# Fitting a minibinder to a DinB-like domain

The surface covered by this binder ran from a loop rich in alanine and proline, across the face of the target's last helix, to a group of loops carrying aromatic and charged side chains. It offered small nonpolar patches, with exposed backbone available for hydrogen bonds. The target was a DinB-like domain-containing protein from Paenibacillaceae, and the binder was an 87-residue minibinder. All structures here were computed, and every effect described comes from a predicted interface rather than a measurement.

Target sequence: MSSEQIRDYLNTYDQLAQALEDLTEEQLKWKAAPASWSVTEVLAHLADHSIVVSFRIRDILADTEVQLPAFHQDAWVSGQHSNSGHAADSLELFRSLLHYNGLLFNRLSAGEWEKSGINFKGEVVSVTDIVRSFTAHVQTHLAQIERIKQGAAVFH

Starting binder: VPAEYEEAFDVAVATVRRALREGDLDRARAMADYYVDDIRRGPSPSGDDPFLDEGYDERRRIREAVARELAEELQAILDEYERENGQ

A model of the two together, with the target as the first chain:
Amino acid sequence: MSSEQIRDYLNTYDQLAQALEDLTEEQLKWKAAPASWSVTEVLAHLADHSIVVSFRIRDILADTEVQLPAFHQDAWVSGQHSNSGHAADSLELFRSLLHYNGLLFNRLSAGEWEKSGINFKGEVVSVTDIVRSFTAHVQTHLAQIERIKQGAAVFH
Amino acid sequence: VPAEYEEAFDVAVATVRRALREGDLDRARAMADYYVDDIRRGPSPSGDDPFLDEGYDERRRIREAVARELAEELQAILDEYERENGQ
């Protein structure tokens, strides 16, 4: 894993913080429809995703050989009543996990980056693959946050 | 089709019709475009996560079908309004 890829991983906090900067609590909790997510729910999901990614990486490094868990993202958001929380709290956890994992990443050897687990589909997934997918996943949700912000302006 | 998508469909139709009753065609079109896109993409639009649950592809197919049906319904509503008010 290159130093640039680790910096991209760590920079996701600043991108998210900037995306939320001018939003009121009402804007953060706005939903176009029952099946839609608010910005608050997107942030809760990003924090939950970081929890699961943090677990998977550590389980691989520990050589448990346990199947890496699927992420039931929709059920997690709804089951936790995520729109009743605060995006700022989710963002703080997200930031803390980036920092804690960043310290781990800087300790890994080239061989450790290539260590792998098996996902629920039977696919081989390395630590490198997980971190790269994390950064791409955040970019997808940054675009979603922008669409929600633009949508809210149309409805108000 | 899950109940939440049926509810989202009904909310979208009602909201677009309300904007049209207020005479705001441009806003009604923007709302229609937003609802169709929102349903099609779903609440978590990432398709590159290797850890998505087994039901993800089925739910995506359902969303695509609902979005297509909603787009047709909203377009018919907008066309009717334009015919009655833009002719």

At the start, the binder's first helix lay along target A33, P34 and A35, while its second reached target W30, A32, V154 and F155. A long binder loop then crossed toward target F71, Q73 and F120. Each design was made from the best one so far, called the reference, and compared with it. Mutated positions always belong to the binder.

## Design 1: positions 34, 38 and 43

The first design changed Y to K at position 34, D to S at position 38 and P to I at position 43. The modelled interface deteriorated severely, and the starting binder remained the reference.

Binder Y34 had rested against target W30, A32, G151 and F155, a nonpolar patch well suited to a ring. Binder D38 had hydrogen-bonded to target S36, and binder P43 had touched target W37 while its backbone bonded to target Q144. The variant could not be placed reliably, so its contacts were unknown. Putting a charge on the nonpolar patch was one plausible cause among the three mutations.

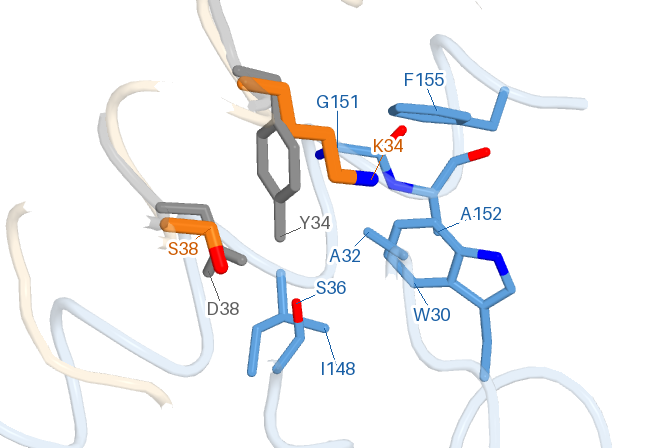
Y34K and D38S, overlaid on the earlier pose near target W30, A32, S36 and F155, with old side chains gray, new ones orange and target residues blue. In every panel, a dashed line is a polar contact in that particular model; the text follows the consensus of the predictions, so the two can differ.

## Design 2: positions 4 and 54

Changing E to I at position 4 and E to P at position 54 was predicted to be beneficial, and both mutations entered the reference.

In the first helix, E4 had touched target A35, whereas I4 covered target P34 as well. In the loop, E54 had met only target F120, while P54 nestled against target A70, H72 and F120. Both mutations replaced a charged, flexible side chain with a nonpolar one, which probably suited these rings and methyl groups, though their shares could not be separated. The gain came despite the loss of a hydrogen bond between binder S44 and target H141.

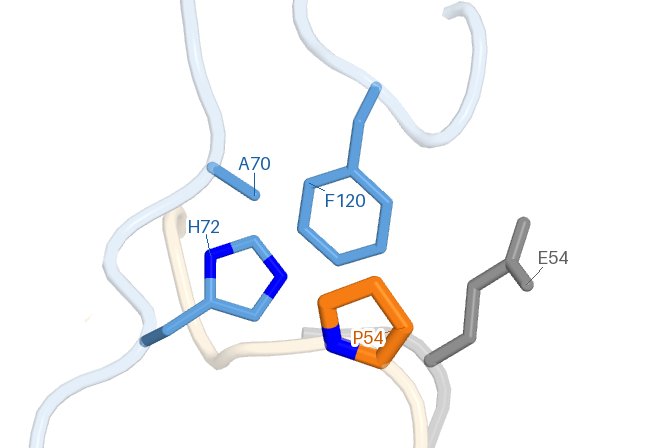
E54P beside target A70, H72 and F120.

## Design 3: positions 35, 44 and 51

This design combined Y to R at position 35, S to G at position 44 and F to D at position 51. It was predicted to bind far worse than the reference.

Like the tyrosine, R35 hydrogen-bonded to the backbone of target A32 and touched target F155, but it lost the nonpolar contact with A32. G44 gave up the serine's hydrogen bond to target Q73. F51 had sat among target R56, L68, N119, V125 and I130, pairing its backbone with target F71; D51 instead bonded to target N119 and lay near the like charge of target E123. With losses in several places, no single mutation could be blamed.

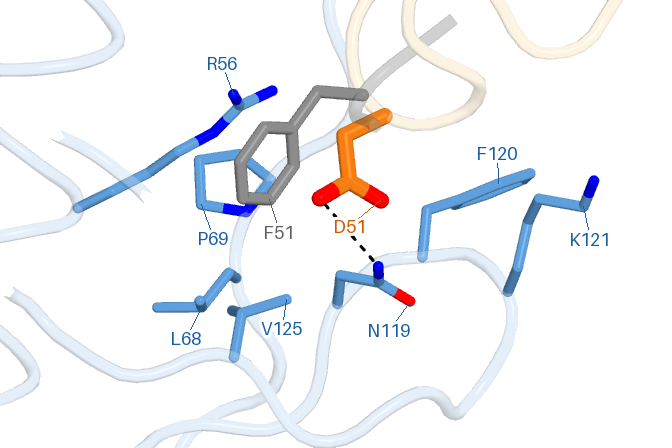
F51D among target R56, L68, N119 and V125.

## Design 4: positions 27, 31 and 49

With R to N at position 27, M to P at position 31 and D to E at position 49, the modelled interface deteriorated sharply.

R27 had hydrogen-bonded to the backbone of target V154 and F155, and the shorter N27 made no lasting contact. P31 still touched target F155, but proline lacks a backbone amide hydrogen and may have strained the second helix. Binder I4 and T15 also lost their contacts. E49 formed a salt bridge with target R56, which D49 had not, yet that did not rescue the combination.

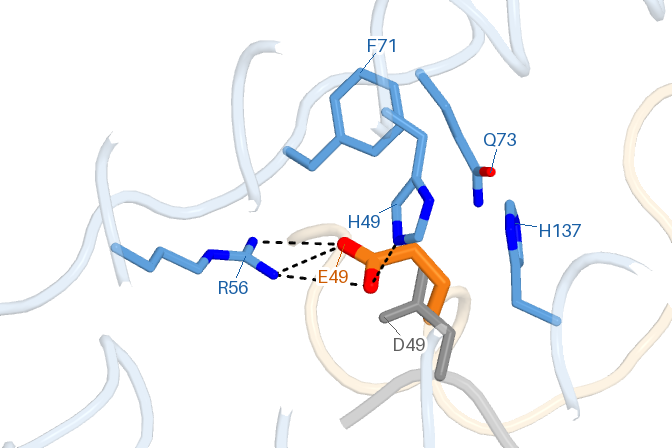
E49 replacing D49 near target H49, R56 and H137.

## Design 5: positions 27, 31 and 59

Next came R to W at position 27, M to W at position 31 and R to N at position 59. Together they were predicted to be strongly deleterious.

W27 leaned on target V154 without the arginine's backbone hydrogen bonds. W31 spread over target G151, V154 and F155, more than the methionine had covered, but binder Y34 lost contact with target A32 and F155. The bulky rings may have crowded their neighbour. In the third helix, N59 also gave up the salt bridge between R59 and target D74.

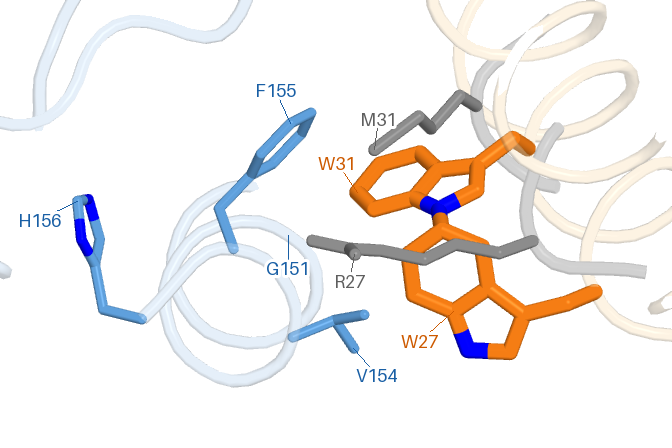
M31W and R27W beside target G151, V154 and F155.

## Design 6: positions 27 and 45

A design with R to E at position 27 and P to Y at position 45 was predicted to bind worse.

E27 only grazed target V154, as might be expected of a carboxylate, which cannot donate hydrogen bonds to backbone carbonyls. Y45 extended the proline's contact with target T140 to Q144 and R147, and binder D37 gained a salt bridge with that arginine. These additions apparently did not offset the bonds lost at position 27 and between binder S44 and target Q73.

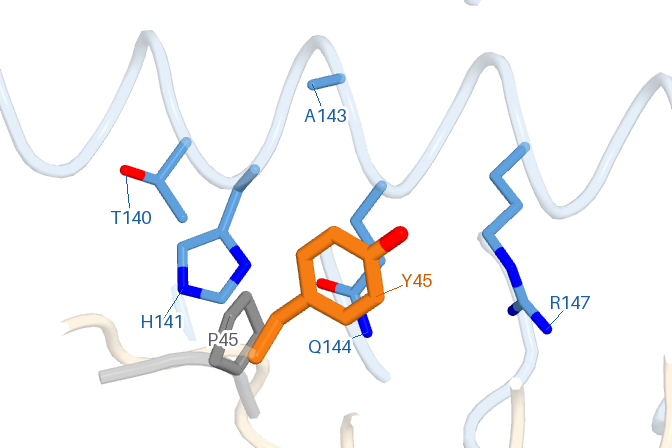
P45Y near target T140, Q144 and R147.

## Design 7: positions 8 and 41

The modelled interface deteriorated greatly after A to K at position 8 and R to V at position 41.

A8 had only skimmed the target's A33 to A35 stretch. K8 pressed against target A35 and S36, while binder I4 lost target P34 and binder Y5 lost target A35, suggesting that the long side chain displaced the start of the helix. V41 kept the contact with target R147 and removed a pairing of like charges, which looked helpful on paper. The contacts did not fully explain so large a decline.

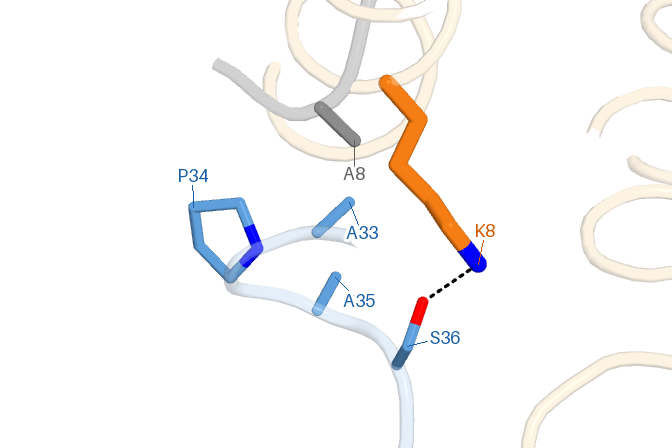
A8K beside target A33, P34, A35 and S36.

## Design 8: positions 11 and 54

V to L at position 11, paired with P to A at position 54, was predicted to be deleterious.

L11 made firmer contact with target A33 than the valine had. A54, however, merely brushed target F120, where the proline had engaged A70, H72 and F120. Losing that ring, and perhaps the stiffness it gave the loop, was the likelier cause, although the leucine was not tested alone.

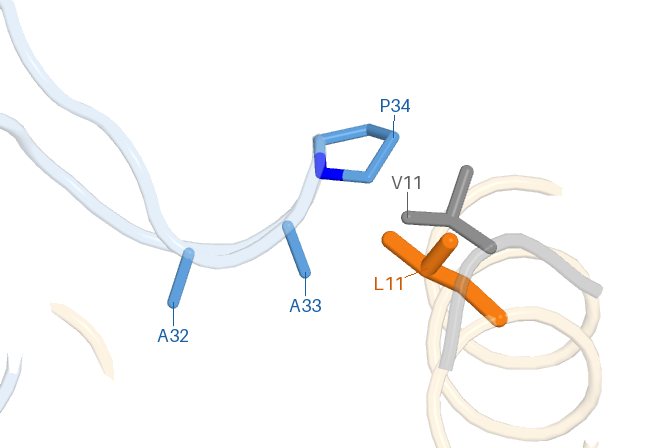
V11L next to target A32, A33 and P34.

## Design 9: positions 35 and 51

This design changed Y to W at position 35 and F to M at position 51, and was predicted to bind much worse.

W35 lay against target A32, A33 and F155 but lacked the tyrosine's hydrogen bond to the A32 backbone. M51 touched only target K121, leaving both the phenylalanine's site and the backbone pairing with target F71. Both mutations were chemically mild, yet each was accompanied by the loss of a hydrogen bond to the target's backbone.

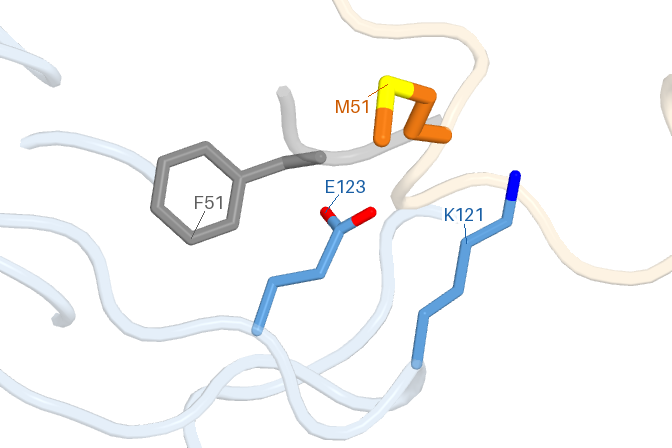
F51M near target K121 and E123, with the old binder overlaid on the new pose.

## Design 10: positions 7, 27 and 49

The mutations were E to D at position 7, R to H at position 27 and D to F at position 49. The modelled interface deteriorated.

D7 preserved the contact with target P34. H27 touched target V154 and bonded to its backbone, but missed the arginine's bond to target F155. F49 found a new contact at target S133, while binder F51 lost its backbone pairing with target F71. Either missing bond could have contributed.

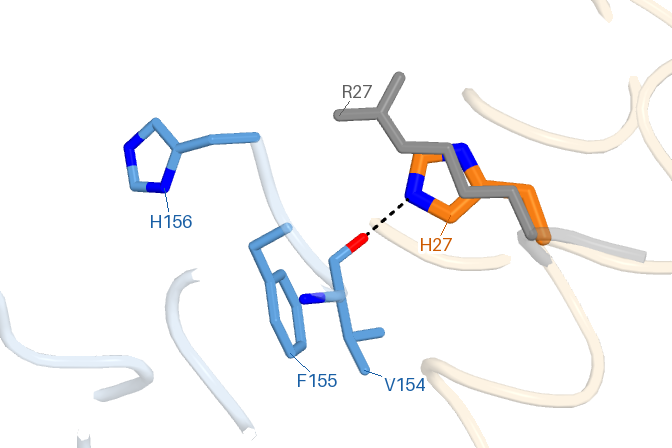
R27H beside target V154, F155 and H156.

## Design 11: positions 8, 50 and 51

Here A to S at position 8 joined P to S at position 50 and F to D at position 51. The design was predicted to bind better and became the reference.

S8 added a hydrogen bond to the backbone of target A35 with little extra bulk. S50 left the proline's contact with target S133, and D51 abandoned the phenylalanine's site, only brushing target Q73 and K121.

The loop had rearranged. Binder L52 now paired its backbone with target F71 and lay against target N119, F120 and K121. Binder D48 bonded to the backbone of target H137, binder D49 formed a salt bridge with target R56, and binder S44 moved its hydrogen bond from target Q73 to D74. These contacts may have made up for the missing ring. Since D51 had also appeared in design 3, its effect seemed to depend on the accompanying mutations.

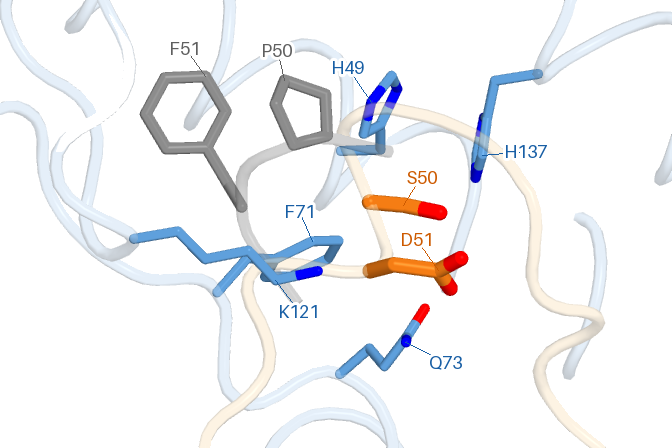
F51D and P50S near target H49, F71, Q73 and K121, with the old binder overlaid on the new pose.

## Design 12: positions 6 and 35

Introducing E to R at position 6 and Y to R at position 35 was predicted to be deleterious relative to the new reference.

Neither residue at position 6 made lasting contact with the target. R35 again kept the hydrogen bond to target A32 while losing the nonpolar contact with it, and binder I4 and V11 came away from target A33, P34 and A35. The tyrosine ring may have helped seat both helices.

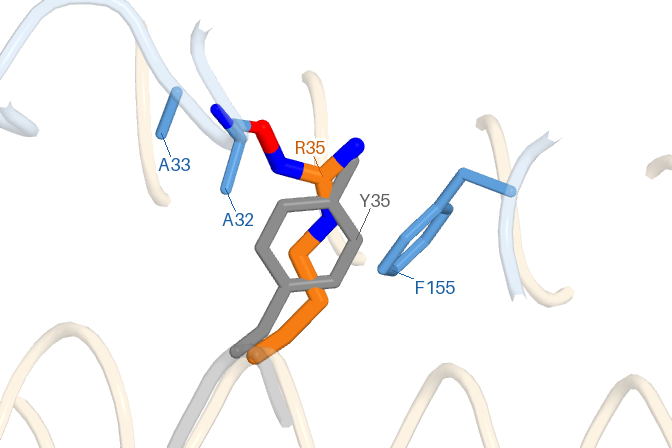
Y35R near target A32, A33 and F155.

## Design 13: positions 4 and 15

After I to W at position 4 and T to I at position 15, the binder was predicted to bind worse.

W4 touched target A35 but no longer P34, while I15 met target F155 just as the threonine had. The broad ring perhaps fitted this small patch less well than isoleucine, though the contacts changed too little to settle the cause.

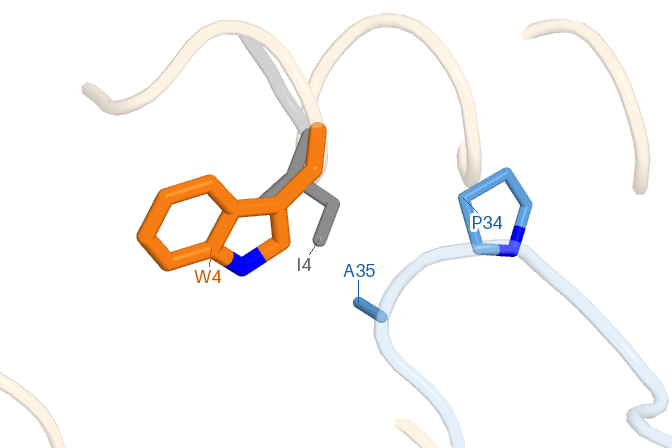
I4W beside target P34 and A35.

## Design 14: positions 31, 44 and 48

M to Q at position 31, S to G at position 44 and D to A at position 48 were together predicted to be neutral, and the reference was kept.

Q31 retained the contact with target F155, added one with V154 and hydrogen-bonded to the V154 backbone, while binder R27 lost its bonds there. G44 gave up the bond to target D74 and A48 the bond to target H137, although binder S46 now touched that histidine. Gains and losses may have cancelled out.

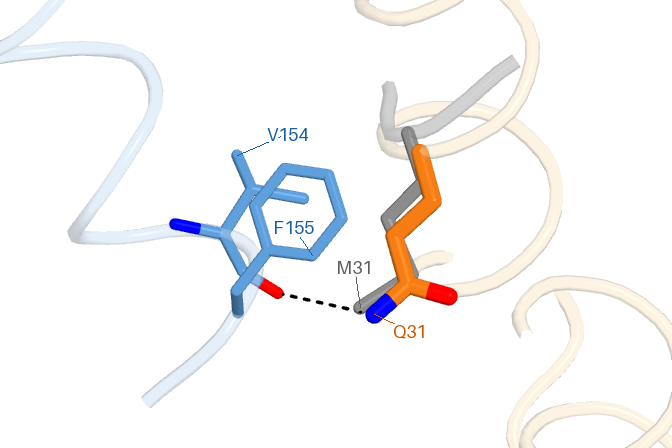
M31Q beside target V154 and F155.

## Design 15: positions 35, 44 and 48

With Y to R at position 35, S to G at position 44 and D to A at position 48, the modelled interface deteriorated.

G44 and A48 again lost their predecessors' hydrogen bonds, though the glycine backbone bonded to target Q73. R35 once more lacked the nonpolar contact with target A32, and binder V11, T15 and A30 lost their contacts. The same loop mutations had been tolerated alongside Q31, which pointed toward R35 as the cost, unless the glutamine had been compensating for them.

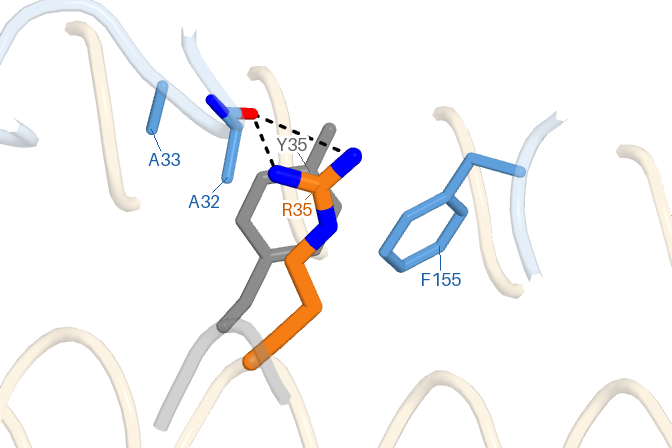
Y35R with target A32, A33 and F155.

## What this target wants

The best overall was design 11, predicted to bind far better than the start. It carried E to I at position 4, A to S at position 8, P to S at position 50, F to D at position 51 and E to P at position 54.

Final binder: VPAIYEESFDVAVATVRRALREGDLDRARAMADYYVDDIRRGPSPSGDDSDLDPGYDERRRIREAVARELAEELQAILDEYERENGQ

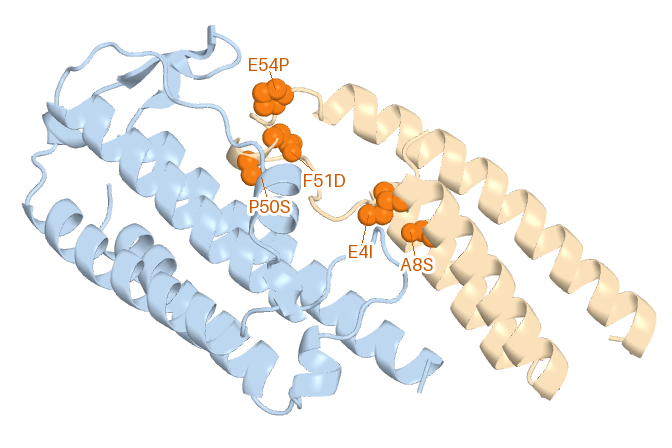
The final complex, with the target pale blue, the binder pale orange and side chains that differ from the start shown as orange spheres.

Because mutations came in groups, the preferences at single positions remained inferences. Along the binder's helices, the predictions favored tyrosines at positions 34 and 35, covering the nonpolar patch around target A32 and F155, with Y35 also bonding to the A32 backbone. They favored a long hydrogen-bond donor, arginine, at position 27 for the backbone of target V154 and F155, although a design with Q31 bonding there did about as well. Against target P34 and A35, they favored a medium-sized nonpolar residue at position 4 and a small donor at position 8.

In the loop, the predictions favored proline at position 54 against target A70, H72 and F120, and backbone pairing with target F71, supplied by either binder F51 or L52. The best model also held salt bridges from binder D49 to target R56 and from binder R59 to target D74.

The predictions went against designs that replaced either tyrosine with a charged residue, put proline or tryptophan at position 31, or added bulk at position 4 or 8. Extra contact from a larger side chain generally failed to pay when neighbouring contacts or hydrogen bonds to the target's backbone were lost.